A binder for this site on a bacterial DUF309 domain-containing protein faced a mixed chemical problem. The surface, mostly helical with a short loop, put acidic side chains next to aromatic ones, and greasy ones next to glutamines and lysines. Covering the nonpolar parts would shed water favorably, but any polar group buried along the way would need a new partner.

The target sequence was: MTKNKTEEDYLLDGIDLFNSRKFYAAHDSWEYLWTEYPLKDSLFIQGLIQLSVAYFHITNLNLTGSKNLFNKSLPKLKKFPSSHRNINVEEIIILAEKSLNKVIDIDKVNQFDWSLVPQIKLKK

The starting binder was a nanobody, numbered here straight along its chain rather than by an antibody scheme: QVQLVESGGGLVQAGGSLRLSCAASGYTFGINAMGWFRQAPGKEREGVAAMNFILETPLYADSVKGRFTISRDKGKNTVYLQMDSLKPEDTATYYCAARRRSLGGNVFQHWGQGTQVTVSS

Co-folded model of the target and the binder:
């Protein structure tokens, strides 16, 4: 039975999942948001989806896929203000760039520094 | 209701090239992937190439990697299949397909009528 969730609910559920490092599930929530709602900022949501999949690829032993998705996500997120949808986008971009630089520098996924993963925080 | 219209098929000699196109029209909201399948006489339909619109990543069947390239017009629901170094084994009816997440999972739900590609030796 499908829950009667709002646009905001899918965004927030994806944030909670991302912050719990459940990257595949986060992308799934945001993908539903992207596909089913006529978003003015669909590019931002797409950037979040690609970001989550970039981290998922690290957990799935795929550094090449990770690099590819960071390079797609970052330009999309950079088109938005430092605060968008009450999210600190600037902090996400900074840590995502550091994450990408680390992925480029390593040969094995166990060398990745998981402290580089942003926590997506909502402003009041 | 979505309609998929393929074009660009035809007869070509081995080693030649063709470019297929597929345009989606009608209700295209929520389409998150489009791709190409093919079916030769007496064989089962097989996937050839697909483009994930959200991740912007292509997937290819092993038999066509390096010879075929799927691409998409940005901002449109049109995909292309550039087919180079064609072999007689590539002879088939080529079908465009589209996937909409709201209709369930990763399965392609919408299909075109197909376009014939014939590669002569």
């Amino acid at each position: 039975m499908t829950k009667n969730k709002t646009e905001e609910d899918y965004l927030l559920d994806g944030i909670d999942l991302f912050n719990s490092r459940k990257f595949y599930a986060a992308h799934d929530s945001w993908e539903y948001l992207w596909t089913e709602y006529p978003l003015k900022d669909s590019l931002f949501i797409q950037g979040l989806i690609q970001l989550s999949v970039a981290y998922f690829h690290i957990t799935n032993l795929n550094l090449t896929g990770s690099k590819n998705l960071f390079n797609k996500s970052l330009p999309k997120l950079k088109k938005f203000p430092s605060s968008h949808r009450n999210i600190n986008v600037e902090e996400i971009i900074i840590l995502a760039e550091k994450s990408l630089n680390k992925v480029i520098d390593i040969d094995k996924v166990n060398q990745f520094d998981w402290s580089l993963v942003p926590q997506i925080k909502l402003k009041k | 209701q979505v309609q998929l219209v393929e074009s660009g098929g035809g007869l070509v000699q081995a080693g030649g090239s063709l470019r297929l196109s597929c345009a989606a029209s009608g209700y295209t909201f929520g389409i998150n992937a489009m791709g190409w399948f093919r079916q030769a006489p007496g064989k089962e339909r097989e996937g050839v190439a697909a483009m994930n619109f959200i991740l912007e990543t292509p997937l290819y069947a092993d038999s066509v990697k390096g010879r075929f390239t799927i691409s998409r017009d940005k901002g449109k629901n049109t995909v292309y299949l550039q087919m180079d170094s064609l072999k007689p084994e590539d002879t088939a009816t080529y079908y465009c397909a589209a996937r909409r997440r709201s209709l369930g999972g990763n399965v392609f739900q919408h299909w075109g009528q197909g376009t014939q590609v014939t590669v002569s030796s």

All structures and effects on binding described here were computed, and none was measured.

In the starting model, the binder's CDR1 laid Phe29 across target residues Thr35 to Pro38. In CDR2, Ile54 packed against the target's Glu31, Trp34 and Ile49, while the backbone of Phe53 and Ile54 hydrogen-bonded to its glutamines. CDR3 contributed a salt bridge from Arg101 to the target's Asp28. A script chose the swaps, making each mutant from the running best.

The first mutant, L55F in CDR2, had far lower predicted affinity than the start. Leu55 had rested on the target's Val53 and Leu69, and with phenylalanine the binder had no reliable placement. Both side chains are hydrophobic, so the rigid ring may simply have been the wrong size and shape.

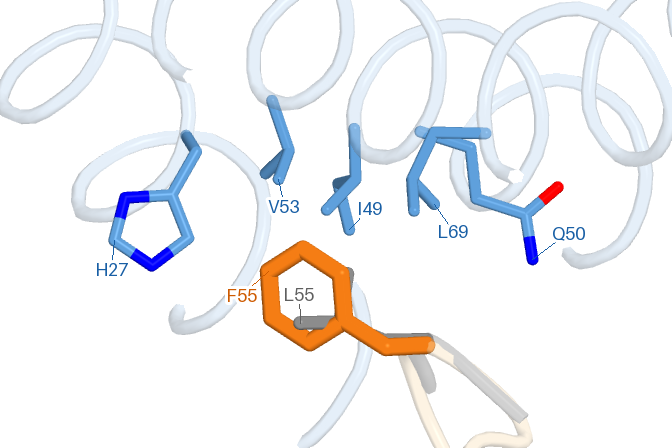
L55F laid onto the earlier pose near the target's Val53 and Leu69, with the old side chain gray, the new one orange and target residues blue. Only one of the repeated predictions is pictured each time, with dashes for its possible hydrogen bonds; the discussion ignores those that don't recur across predictions.

Combining I31R, L55V and S102T was predicted to weaken binding greatly. Before the swaps, Ile31 in CDR1 had grazed the target's Trp34, Leu55 had covered its hydrophobic patch, and the backbone of Ser102 in CDR3 had hydrogen-bonded to its Glu36. The mutant found no convincing pose, and the blame could not be divided.

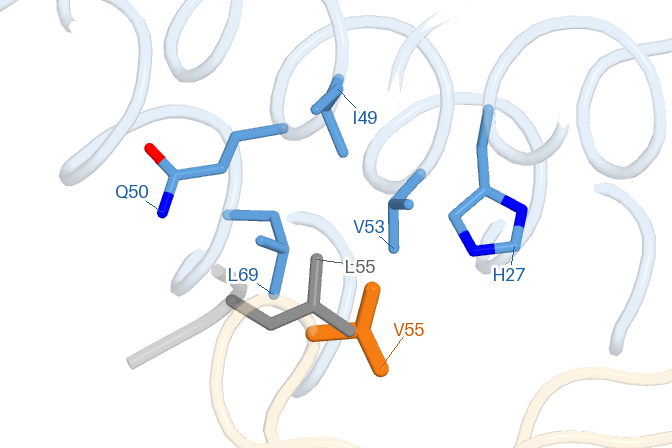
L55V with the target's Ile49, Gln50, Val53 and Leu69.

The trio I31H, E56W and S102H was expected to hurt badly. Glu56 in CDR2 had hydrogen-bonded to the target's Gln50, leaned on Lys72 and formed a salt bridge with Lys76. Tryptophan has no charge to offer those lysines, a plausible cost, but two histidines arrived with it and the resulting pose was too uncertain to read.

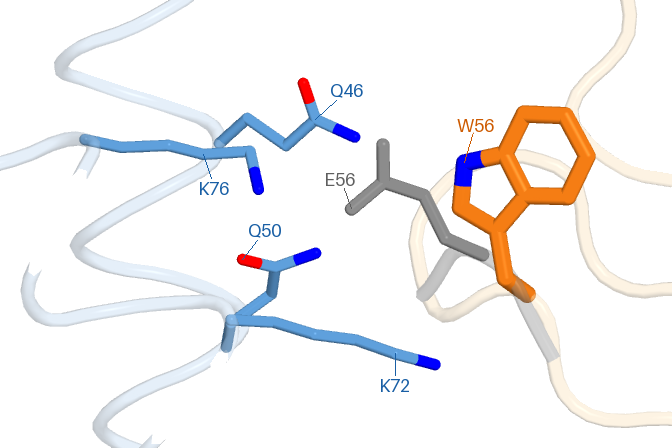
E56W with the target's Gln50, Lys72 and Lys76.

With S102D alone, predicted affinity was about the same. Ser102's backbone hydrogen bond to the target's Glu36 disappeared, and the aspartate made no lasting contact, suggesting that this bond had counted for little. The start remained the running best.

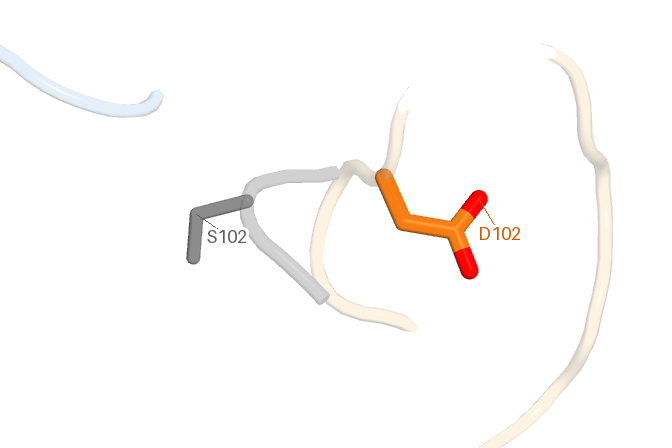
S102D, with the old binder laid onto the new pose and no target residue close enough to draw.

Together, G30R, N32S and R100K were predicted to strengthen binding. In CDR1, Arg30 packed against the target's Thr35, which glycine had only brushed, while Ser32 gave up the asparagine's hydrogen bond to the target's Glu31 and lightly touched Trp34 and Thr35. In CDR3, Lys100 just reached Thr35, where the arginine had made no consistent contact.

Its neighbors rearranged too: Arg101 moved its salt bridge from the target's Asp28 to Glu36, and Ser102 gained a hydrogen bond to the target's Glu31. The loops seemed to have settled differently on the acidic surface, though no single swap could claim the credit. All three were carried into the new running best.

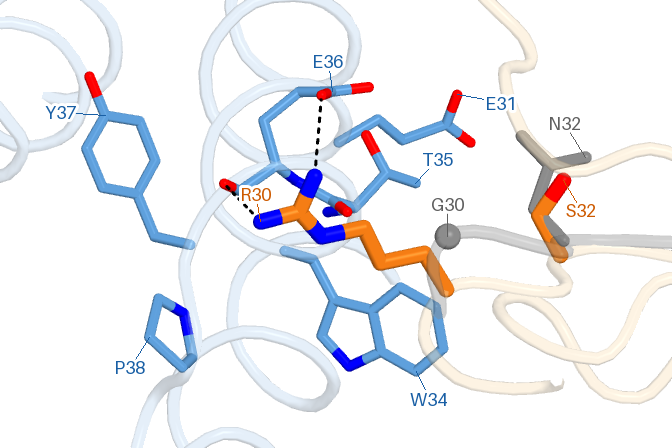
G30R and N32S with the target's Glu31, Trp34, Thr35 and Glu36.

Predicted affinity was much lower for a mutant carrying S32Q, E56S and L103Q. Serine at 56 was too short and uncharged to replace Glu56's salt bridge with the target's Lys76. Glutamine at 103 put a polar group where a CDR3 leucine had packed on the target's Asp28 and Tyr32. Either could have mattered, as could the longer side chain at binder position 32, but no dependable pose emerged to tell.

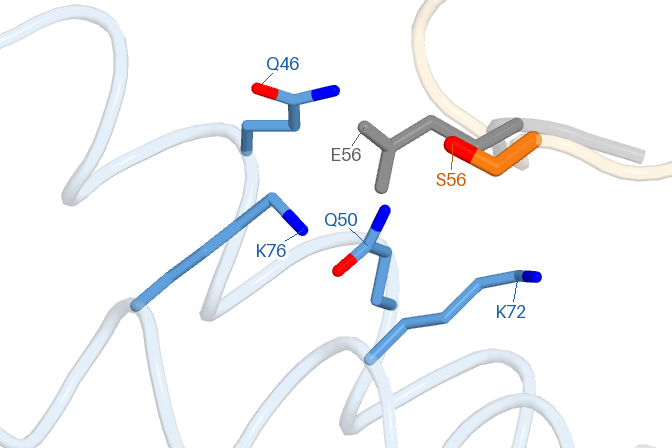
E56S laid onto the earlier pose near the target's Gln50, Lys72 and Lys76.

On its own, L55V was expected to hurt. Valine still packed against the target's Leu69 but lost Val53. Being one carbon shorter than leucine, it apparently could not span the patch.

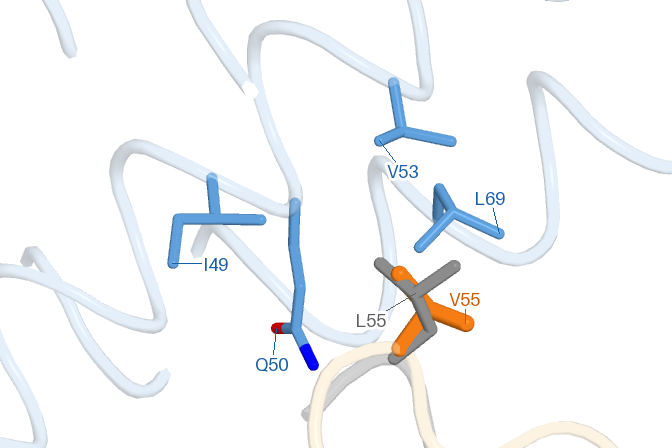
L55V with the target's Val53 and Leu69.

The swap R30K sent predicted affinity far below that of the running best. Arg30 had lain against the target's Thr35, whereas the lysine mutant could not be placed with confidence. Since both residues are positive, charge alone was evidently not enough. Arginine's flat guanidinium group, with its spread of hydrogen-bond donors, may have made the difference.

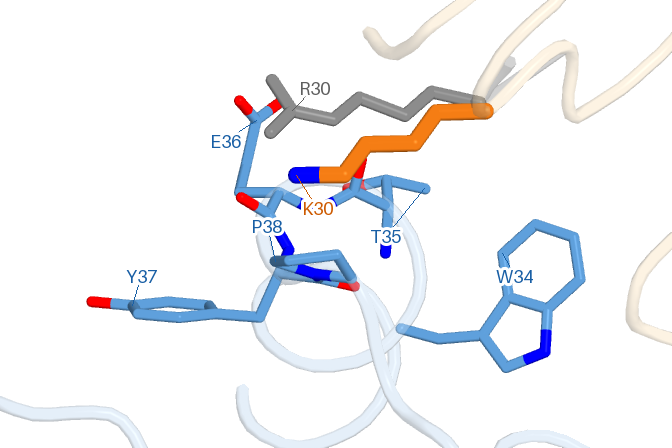
R30K laid onto the earlier pose beside the target's Trp34 to Pro38.

A mutant with F29S, R30G and S32N was predicted to weaken binding. It restored the original CDR1 residues at 30 and 32 and removed the ring at 29. Phe29's light contact with the target's Thr35 and Tyr37 vanished, Gly30 merely skimmed Thr35, and Asn32 sat loosely by the target's Glu31, Trp34 and Thr35. The Arg101 salt bridge to Glu36 and the Ser102 hydrogen bond to Glu31 also went, hinting that CDR1 influenced how CDR3 met the target.

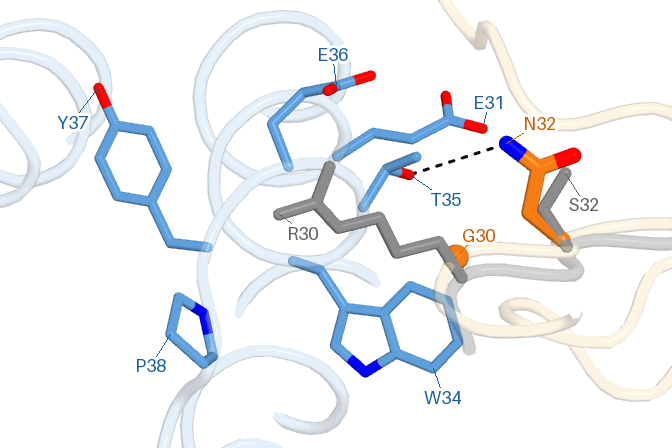
R30G and S32N with the target's Glu31, Trp34 and Thr35.

When L55F was made in the current running best, predicted affinity dropped steeply. Leucine's packing on the target's Val53 and Leu69 again gave way to an unsettled pose. With valine seemingly too short and phenylalanine too bulky, this patch appeared to select for fit as well as greasiness.

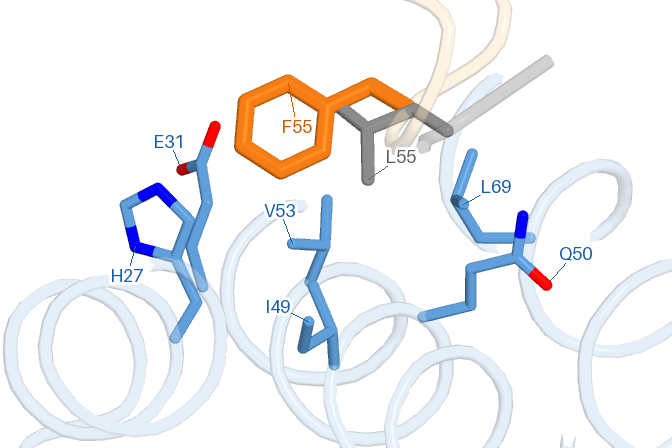
L55F with the target's Ile49, Gln50, Val53 and Leu69.

The combination F29Y, R30N and R101Y was expected to hurt a great deal. Tyr29 packed on the target's Glu36, and Asn30 kept the contact with Thr35. Tyr101 hydrogen-bonded to the target's Asp28 and packed against its Glu31, Tyr32 and Thr35, but the salt bridge to Glu36 was gone, as was Ser102's hydrogen bond. The new contacts may have been poor compensation for removing two positive charges from an acidic surface, although the swaps were not separated.

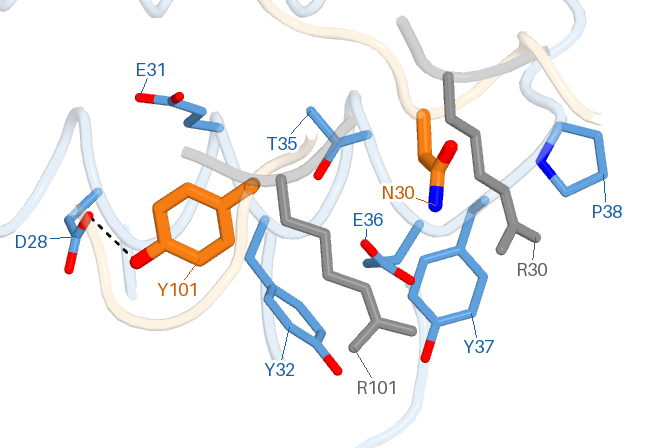
R101Y and R30N with the target's Asp28, Glu31, Tyr32, Thr35 and Glu36.

For S32K, predicted affinity was lower. The lysine did what its chemistry suggested, packing on the target's Glu31 and Thr35 and forming a salt bridge with Glu31. However, Ser102 switched its hydrogen bond from that glutamate to Thr35, and Arg101 lost its salt bridge to Glu36. The long side chain probably gained its partner at CDR3's expense.

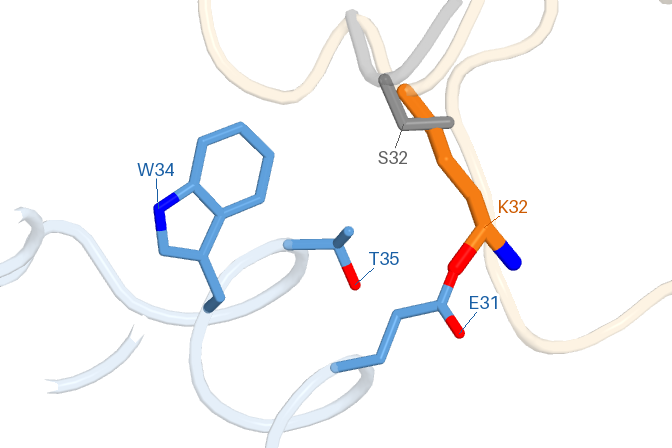
S32K with the target's Glu31, Trp34 and Thr35.

The CDR1 swap T28N was predicted to strengthen binding. Neither threonine nor asparagine made steady contact with the target, so direct contacts did not explain the result. Next door, though, Phe29 now packed against the target's Tyr37, perhaps through a shift in loop shape. This mutant became the running best.

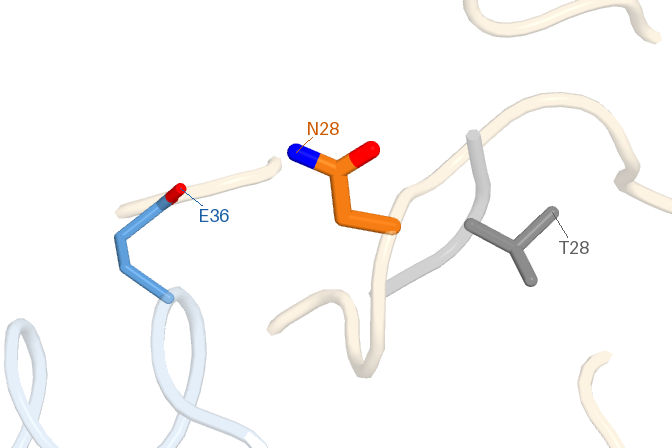
T28N, with the old binder laid onto the new pose near the target's Glu36.

R30Q was expected to hurt. In the new running best, Arg30 packed on the target's Trp34 and hydrogen-bonded to the backbone of Trp34 and Tyr37, where helix gave way to loop. Glutamine kept the packing but lost those bonds, and Phe29 came away from the target's Glu36. The shorter amide presumably could not reach the backbone carbonyls as arginine had.

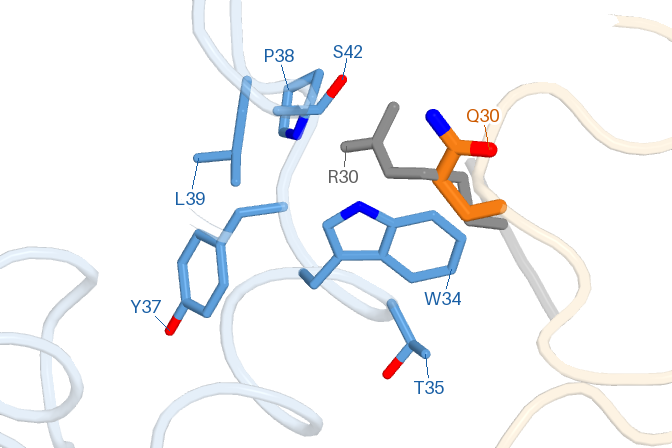
R30Q with the target's Trp34, Thr35, Tyr37 and Ser42.

I31L left predicted affinity essentially unchanged. Leucine, like isoleucine, only grazed the target's Trp34, so rearranging the same carbons at the edge of the interface seemed to matter little. Ile31 stayed.

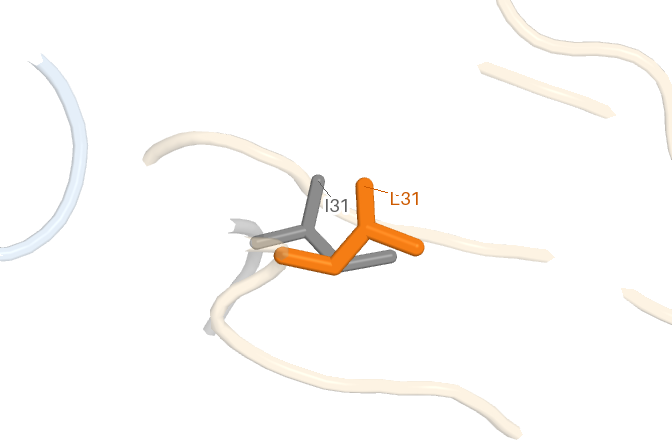
I31L, with no target residue near enough to be drawn.

Predicted affinity was far lower with R30I. Isoleucine still packed on the target's Trp34, but its side chain could donate no hydrogen bonds to the backbone. Phe29 also lost its packing on the target's Glu36, Tyr37 and Pro38. Arg30 thus appeared to both grip the target and help seat the neighboring ring.

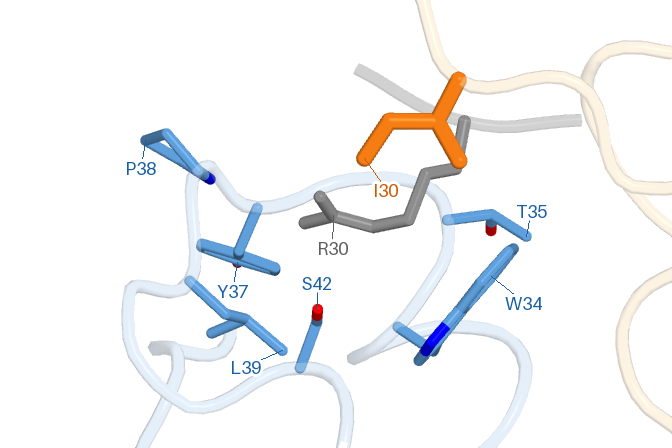
R30I with the target's Trp34, Tyr37, Pro38 and Ser42.

Made in this background, S102D was expected to help. Ser102 had hydrogen-bonded to the target's Glu31 through both side chain and backbone, and aspartate kept only the backbone bond. The contacts did not account for the gain, particularly with an acid placed near another acid. The same swap had been neutral in the starting design, so its effect seemed to depend on context. It was carried forward.

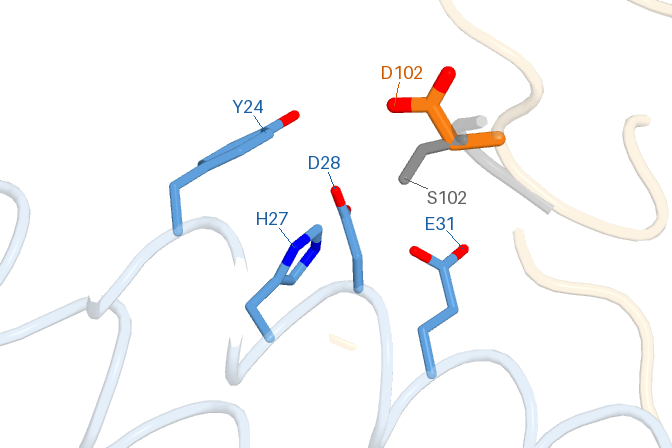
S102D with the target's Tyr24, His27, Asp28 and Glu31.

That mutant was the best design overall. It carried T28N, G30R, N32S, R100K and S102D, with a confidently modelled interface and far higher predicted affinity than the start.

Its sequence was: QVQLVESGGGLVQAGGSLRLSCAASGYNFRISAMGWFRQAPGKEREGVAAMNFILETPLYADSVKGRFTISRDKGKNTVYLQMDSLKPEDTATYYCAARKRDLGGNVFQHWGQGTQVTVSS

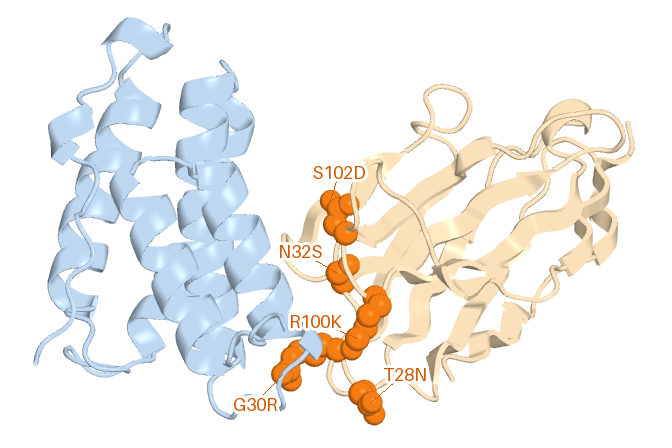
The final complex, with the target pale blue, the binder pale orange and side chains that differ from the start as orange spheres.

The predictions favored keeping CDR2 as it began. Leucine at 55 spanned the target's Val53 and Leu69 better than a shorter or an aromatic side chain. Ile54 supplied hydrophobic packing and backbone hydrogen bonds to the target's Gln46 and Gln50, though it was never varied. Glu56 supplied an acid for the target's Lys76, and both mutants lacking it fared badly, albeit with other swaps present.

In CDR1, the models favored arginine at 30, donating hydrogen bonds to the backbone of the target's Trp34 and Tyr37, with Phe29 lying along the adjacent loop. Lysine, glutamine and isoleucine were all poorer substitutes for that arginine. In CDR3, the best design set Lys100 against the target's Thr35 and paired Arg101 with its Glu36, an arrangement that fared better with a small serine at binder position 32 than with lysine. Asn28 and Asp102 were also favored, for less visible reasons. Above all, the predictions warned against treating similar side chains as interchangeable at 30 and 55, and against adding a new contact that displaced those already in place.